Researcher: The target is a DUF2835 domain-containing protein from Gammaproteobacteria, possibly a single domain of it: MRSFTFRVNISYQVFLQHYSGAASSAVVMTENGLKLQLPAVRLRPYLTQMGVRGRFQVAVDDNNKLTTLTKLSD

The starting nanobody, numbered sequentially along its chain, is: QVQLQESGGGLVQAGGSLRLSCAASGTISRIDTMGWYRQAPGKERELVASIWRDGLANYADSVKGRFTISRDNAKNTVYLQMNSLKPEDTAVYYCAVGVYTDYIGETPKRYWGQGTQVTVSS

Folding the sequences together gives this model.
Amino acid sequence: MRSFTFRVNISYQVFLQHYSGAASSAVVMTENGLKLQLPAVRLRPYLTQMGVRGRFQVAVDDNNKLTTLTKLSD
Amino acid sequence: QVQLQESGGGLVQAGGSLRLSCAASGTISRIDTMGWYRQAPGKERELVASIWRDGLANYADSVKGRFTISRDNAKNTVYLQMNSLKPEDTAVYYCAVGVYTDYIGETPKRYWGQGTQVTVSS
């Protein structure tokens, strides 16, 4: 099991305009410099009127399946 | 494989209303977003409205206040209520669904219906 951390700051309007269409995904930059593509649906629980923002931890299993996505801080 | 069955299109006079329906079947457990796109002759297909499983909706500016998207998750069906129709709403309307993946680096897949014609006469 591997984990990565990343920061995002996606405004509410940007999220609606760019990530609400069918089959949308987000590309984030991990704090150790990797680009990570994940489905926009995994960010939806964290959307507020301020958008999706904060520092997150994502964990994957040995087959690169997402196991958890957790907000660590604002 | 996801199969999409659209209904509700037709001919209506300007100012009128139509309600489109689209039922999804097949491998539907991973459908998260559902939506409606439209394509008028000679134009690109454009998003009209989309809705998440939890009910969050997004609309094209040209239809805000006139169209309402909704979904019934138990029936895996999405609806588009179209009010105050204008001739410029004339297009083929396509149902679309997004099927998410649990794997990093994979792009979610999109499936399309066959389309239903909406014609608004003046």

Modeller: Every structure and binding effect discussed here is predicted by computation, not measured.

Researcher: What happens with T33V in the nanobody's CDR1, W52F in CDR2 and I104V in CDR3?

Modeller: The predicted effect is positive, and this variant becomes the working design. T33 only grazed the target, whereas valine packs against its G21 and A22. F52 keeps tryptophan's contacts with target F15, S20, V41 and R44, giving up A40. V104 retains its backbone hydrogen bond to target N64 and adds L36 to its packing against V60, N64 and L66. Compact hydrophobic groups seem to fit well, though the substitutions share the credit.

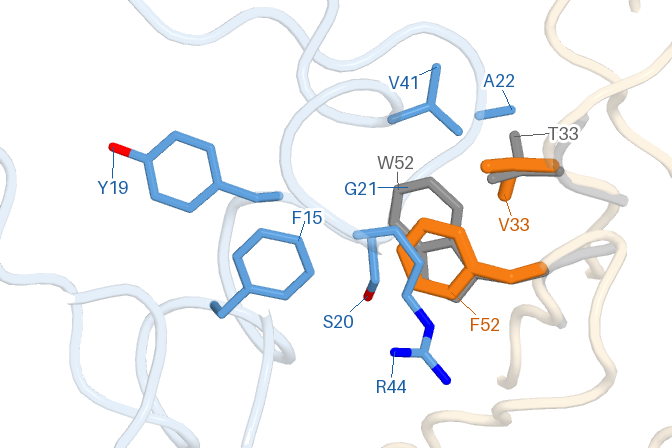
W52F and T33V near target F15, S20, G21, A22, V41 and R44, with old side chains gray, new ones orange and target residues blue. Only one of the repeated predictions is pictured each time, with dashes for its possible hydrogen bonds; a bond that most other predictions lack is treated as absent in the text.

Researcher: What about V33Y, S50A and L56F?

Modeller: They are predicted to weaken binding greatly, leaving no reliable docked structure. Tyrosine may be too large for valine's place against target G21 and A22. Alanine lacks the hydroxyl with which S50 bonded to target S20, and phenylalanine adds bulk beside target L16 and R44.

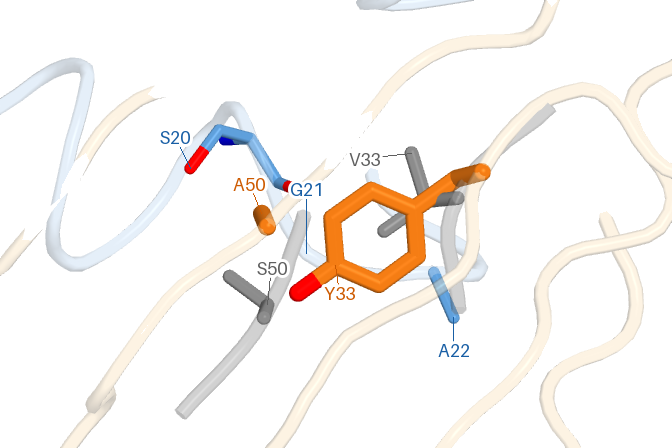
V33Y and S50A with target S20, G21 and A22.

Researcher: And V97I with Y103W, both in CDR3?

Modeller: The predicted effect is negative. Position 97 hardly reaches target A22 with either side chain. Y103 lay against target N63, N64 and K65; tryptophan trades the N63 packing for a hydrogen bond to its backbone. These contacts don't explain the decline.

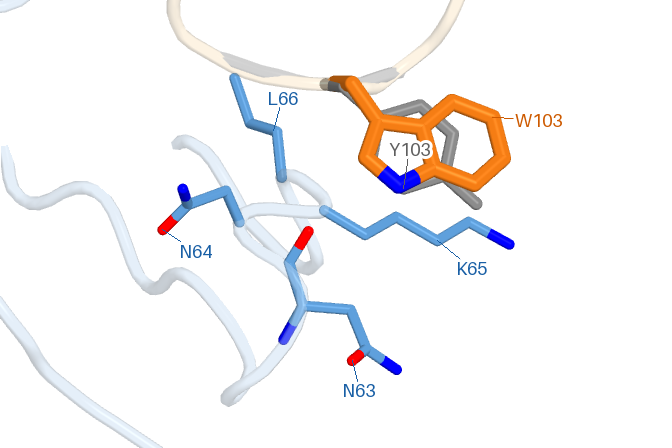
Y103W with target N63, N64, K65 and L66.

Researcher: How do D32V and T107L fare?

Modeller: The predicted effect is strongly negative, and the nanobody's placement becomes uncertain. D32 rested on target V41, and T107 sat at the edge of target Q37. Both substitutions replace polar groups with hydrocarbon, which may be unwelcome in partly exposed positions.

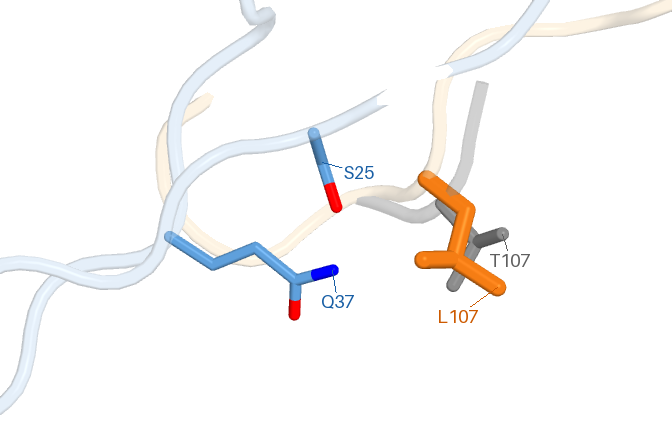
T107L with target S25 and Q37.

Researcher: Suppose we make F52R, G105T and R110K.

Modeller: Binding is predicted to weaken sharply, with no dependable pose. Arginine puts a positive charge where F52 packed against target F15, V41 and the positive R44. Threonine could crowd the backbone hydrogen bond between G105 and target Q37, and lysine may not reproduce R110's bond to the target A22 backbone.

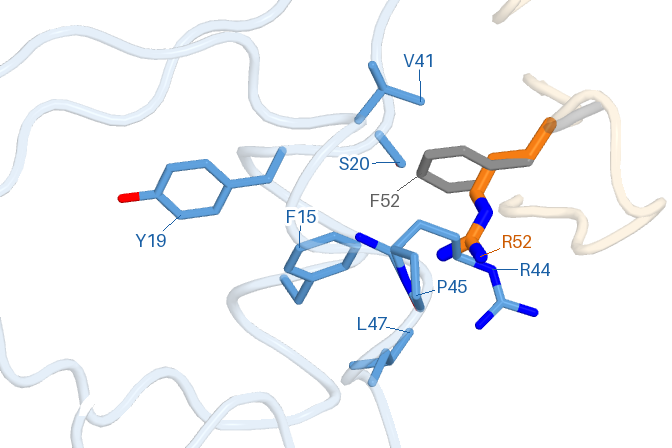
F52R, laid onto the earlier design's pose, with target F15, S20, V41 and R44.

Researcher: What do S50G, D54S and P108G do?

Modeller: These are predicted to weaken binding. The nanobody loses S50's hydrogen bonds to target S20, D54's salt bridge to R44 and P108's packing on A23. Its F52 also shifts from target F15 and V41 toward Y19, and framework Y37 loses a bond to the target A22 backbone. Trimming these side chains seems to loosen their neighbours too.

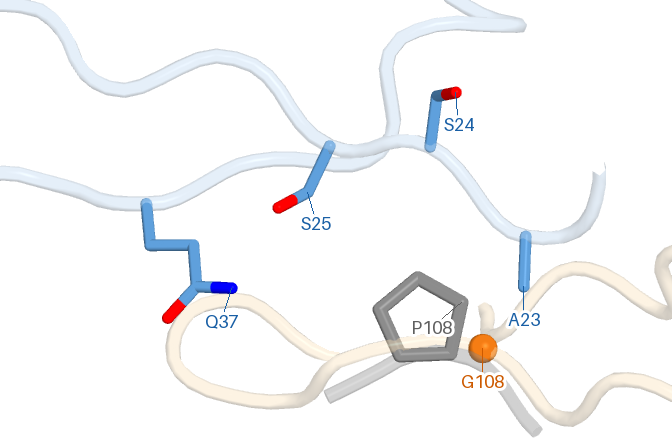
P108G with target A23, S24, S25 and Q37.

Researcher: And the combination of S50R, Y103W and G105K?

Modeller: Its predicted effect is heavily negative, and no trustworthy complex emerges. S50 and G105 are small residues bonded to the target backbone at S20 and Q37, so long, charged replacements may not fit. W103 allowed a pose earlier, which points suspicion toward the other two.

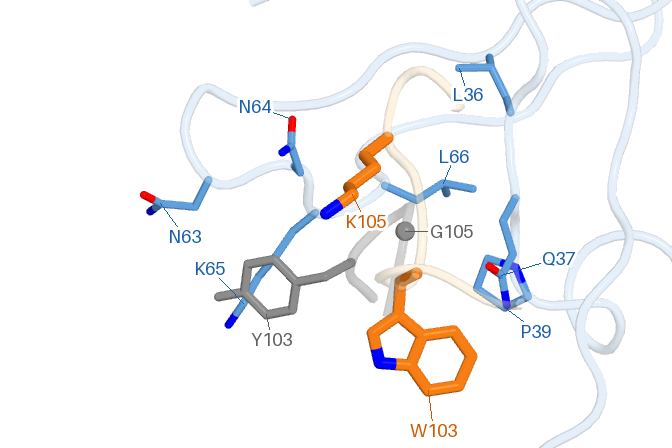
Y103W and G105K with target Q37, N63, N64 and K65.

Researcher: What comes of N58F in CDR2 with Y103R and E106T in CDR3?

Modeller: They are predicted to strengthen binding, and the working design takes all three. F58 gives up asparagine's hydrogen bond to the target L16 backbone but packs on both L16 and Q17, plausibly covering more of that helix. R103 exchanges tyrosine's packing for a bond to the target N63 backbone. Position 106 stays peripheral, near target Q37.

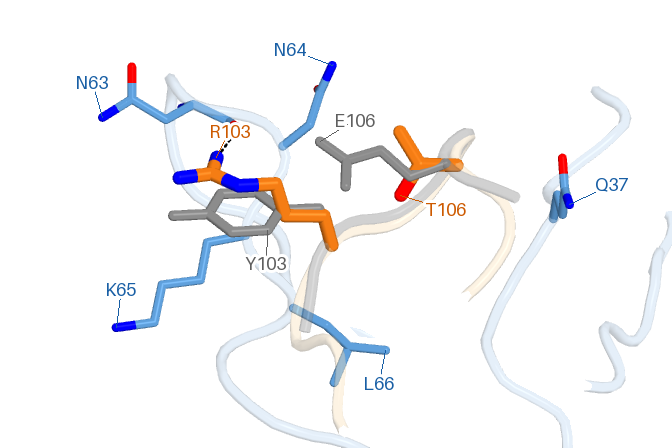
Y103R and E106T with target Q37, N63, N64 and K65.

Researcher: How about S50N, L56M and V97P?

Modeller: The predicted effect is severely negative, without a credible pose. Asparagine may be too large to copy serine's bond to the target S20 backbone. Methionine is more flexible than the leucine that lay on target L16 and R44, and proline could distort the base of CDR3.

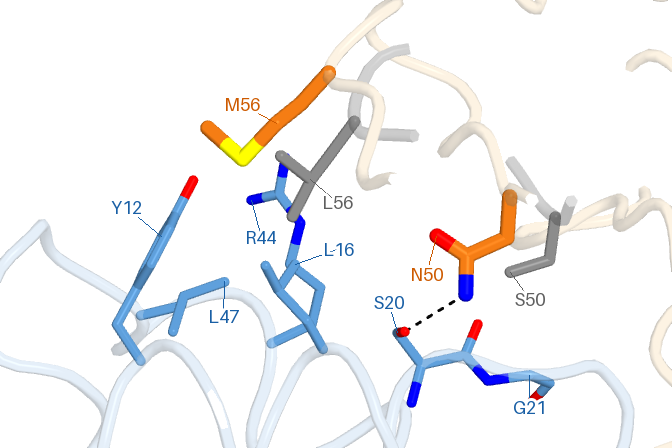
L56M and S50N with target L16, S20, G21 and R44.

Researcher: What about F52Y paired with V104R?

Modeller: That pair is predicted to weaken binding substantially. Y52 gains a hydrogen bond to the target Y19 backbone but leaves F15. R104 makes no stable contact where valine nestled among target L36, V60 and L66. The nanobody also loses the bonds from D102 to target L66 and from G105 and T107 to target Q37. A charge in that hydrophobic patch probably dislodges this stretch of CDR3.

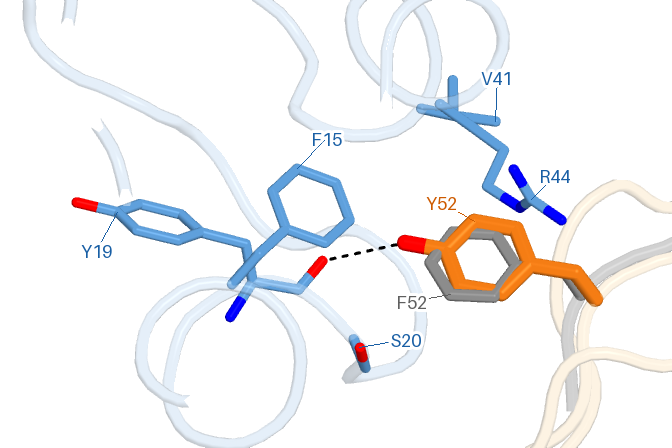
F52Y with target F15, Y19, S20, V41 and R44.

Researcher: And D32P with P108S?

Modeller: Here the predicted effect is negative. P32 still packs on target V41, as aspartate did. S108 keeps target A23 but loses P39, and the neighbouring T107 no longer bonds to target Q37, despite some new packing elsewhere. Proline's rigid ring at 108 may help hold the loop in place.

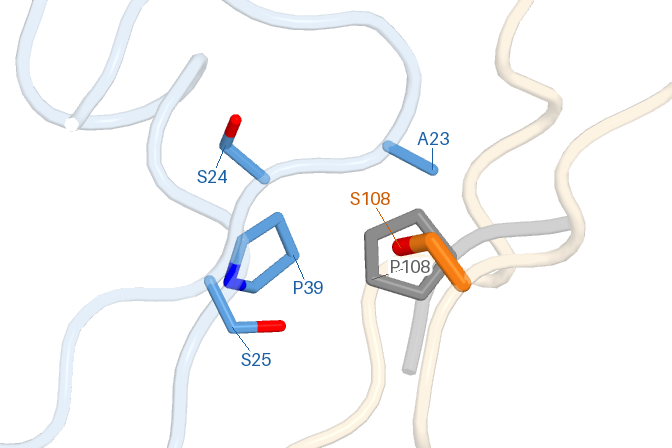
P108S with target A23, S24, S25 and P39.

Researcher: What follows from T107I and R110S?

Modeller: A large weakening of binding is predicted. Isoleucine cannot make threonine's hydrogen bond to target Q37. Serine seems too short to replace R110, which bonded to the target A22 backbone and packed on A22 and A23. New packing of the nanobody's F58 on target S20 apparently doesn't compensate.

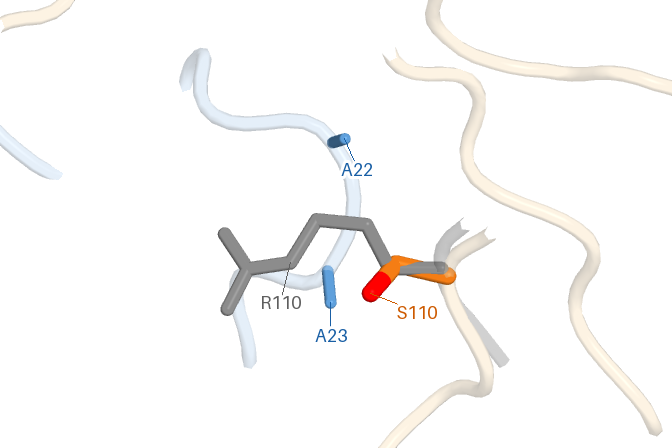
R110S with target A22 and A23.

Researcher: What if F58N and R103Y restore the starting residues, alongside P108G?

Modeller: The variant is predicted to weaken binding. N58 regains its bond to the target L16 backbone but loses Q17, while Y103 swaps its N63 hydrogen bond for the original packing. G108 loses proline's hold on target A23 and P39, and R110 also slips off A23. With glycine included, this doesn't isolate the reversions.

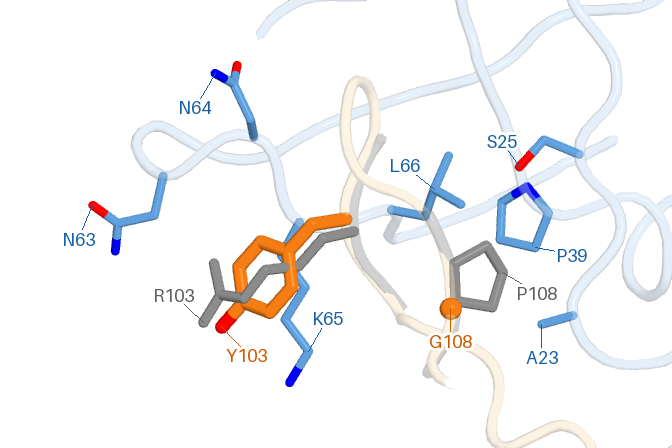
R103Y and P108G with target A23, P39, N63, N64 and K65.

Researcher: How do V104N and K109M compare?

Modeller: Their predicted effect is very negative, with no convincing placement on the target. K109 only brushed target A23, so the likelier cause is polar asparagine replacing valine against target L36, V60 and L66. That would agree with the R104 variant.

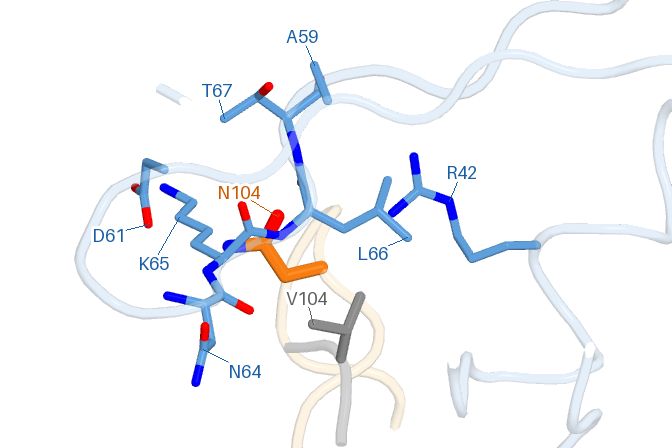
V104N, laid onto the earlier design's pose, with target D61, N64, K65 and L66.

Researcher: And T101N with T106E, which restores the starting glutamate?

Modeller: The predicted effect is positive, so both enter the working design. N101 has less contact with target P39 than threonine had, and position 106 only skims target S25 and Q37 either way. The contacts offer no explanation for the gain.

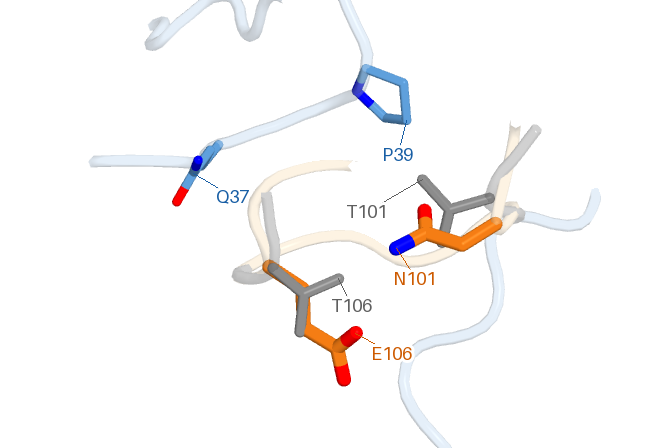
T106E and T101N with target Q37 and P39.

Researcher: What do I28T and T107D bring?

Modeller: They are predicted to strengthen binding, and both are carried forward. Position 28, in CDR1, has no lasting target contact before or after. T107 bonded to target Q37, and aspartate's carboxylate reaches both Q37 and S25. That is a plausible source of the gain, although the nanobody's Y100 loses its packing on target P39.

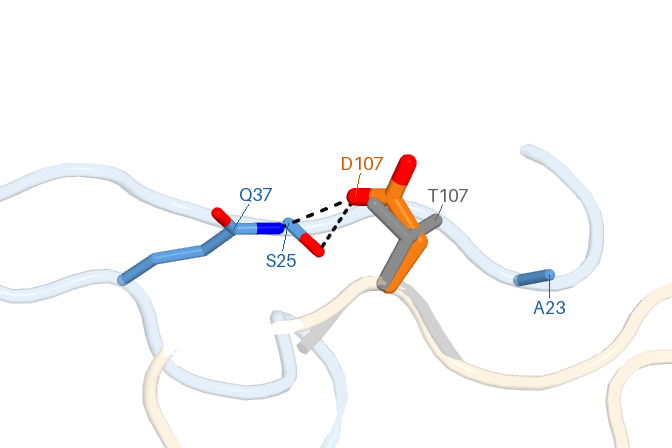
T107D with target A23, S25 and Q37.

Researcher: What about F52W, Y100F and D107P?

Modeller: The predicted effect is strongly negative. W52 loses contact with target S20. F100 lacks tyrosine's hydroxyl and loses its bond to the target A23 backbone, while P107 cannot bond to target S25 or Q37. D102's salt bridge to target R42 also disappears. Since the starting design accommodated W52, the lost polar contacts look the likelier cause.

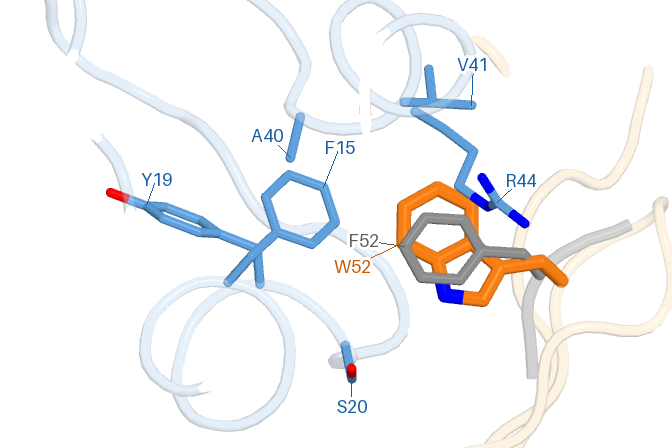
F52W with target F15, S20, V41 and R44.

Researcher: And F52Y together with L56V?

Modeller: Binding is predicted to weaken. Y52 keeps target V41 and R44 but loses F15 and S20, and the shorter V56 no longer reaches target L16. The nanobody's F58 moves from target Q17 toward S20. Both Y52 variants lose F15, suggesting that the added hydroxyl shifts the ring.

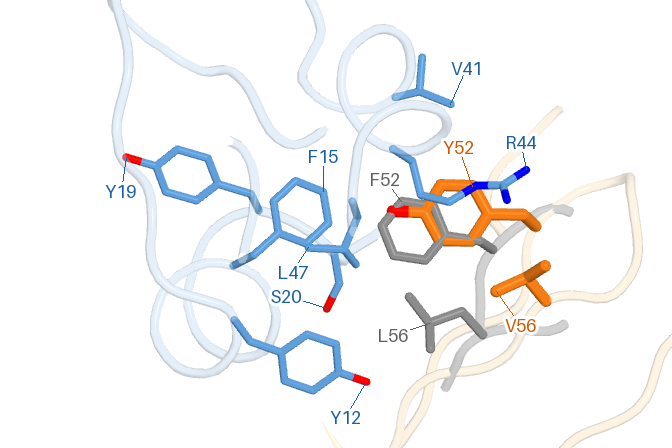
F52Y and L56V with target F15, S20, V41 and R44.

Researcher: What happens with D54N, G98N and D107N?

Modeller: They are predicted to weaken binding drastically, and no pose is reliable. N54 lacks the charge for a salt bridge to target R44, and N107 may not match aspartate's bonds to target S25 and Q37. N98 adds a side chain where glycine lay near target A22 and A23. Any of these could be responsible.

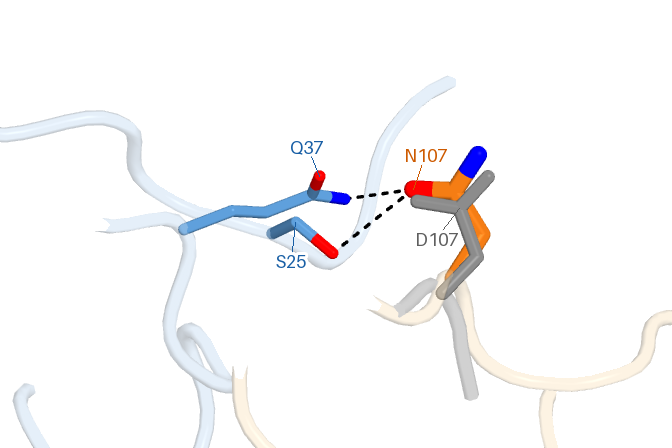
D107N with target S25 and Q37.

Researcher: Which design comes out best overall?

Modeller: The one carrying I28T, T33V, W52F, N58F, T101N, Y103R, I104V and T107D, which has a confidently modelled interface and is predicted to bind far better than the start: QVQLQESGGGLVQAGGSLRLSCAASGTTSRIDVMGWYRQAPGKERELVASIFRDGLAFYADSVKGRFTISRDNAKNTVYLQMNSLKPEDTAVYYCAVGVYNDRVGEDPKRYWGQGTQVTVSS

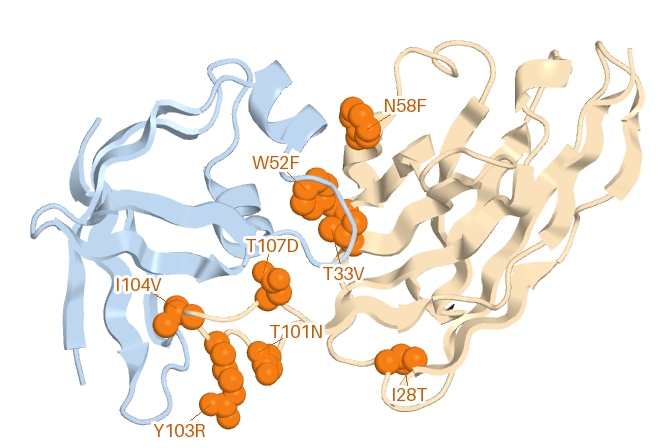
The final complex, with the target pale blue, the nanobody pale orange and side chains that differ from the start as orange spheres.

Researcher: So what does this target want from a binder?

Modeller: The predictions favor closely fitted hydrophobic groups surrounded by specific polar contacts, although substitutions came in groups, so individual preferences are inferred. In the nanobody, F52, L56 and F58 cover the target's F15, L16, Q17, V41 and R44. V33 fits against target G21 and A22, V104 against L36, V60 and L66, and P108 against A23 and P39.

Acidic side chains suit 54 and 102, opposite target R44 and R42, and 107, opposite S25 and Q37. The target backbone from S20 to A23 takes hydrogen bonds from the nanobody's Y37, S50, Y100 and R110, and R103 reaches the backbone of target N63. CDR3 also pairs its own backbone, at 102, 104 and 105, with target L66, N64 and Q37.

The predictions argue against polar or charged residues at 104, nonpolar ones at 107, arginine or tyrosine at 52, and added bulk at 33, 50 or 105. They favor keeping S50, P108, R110 and the charge on D54.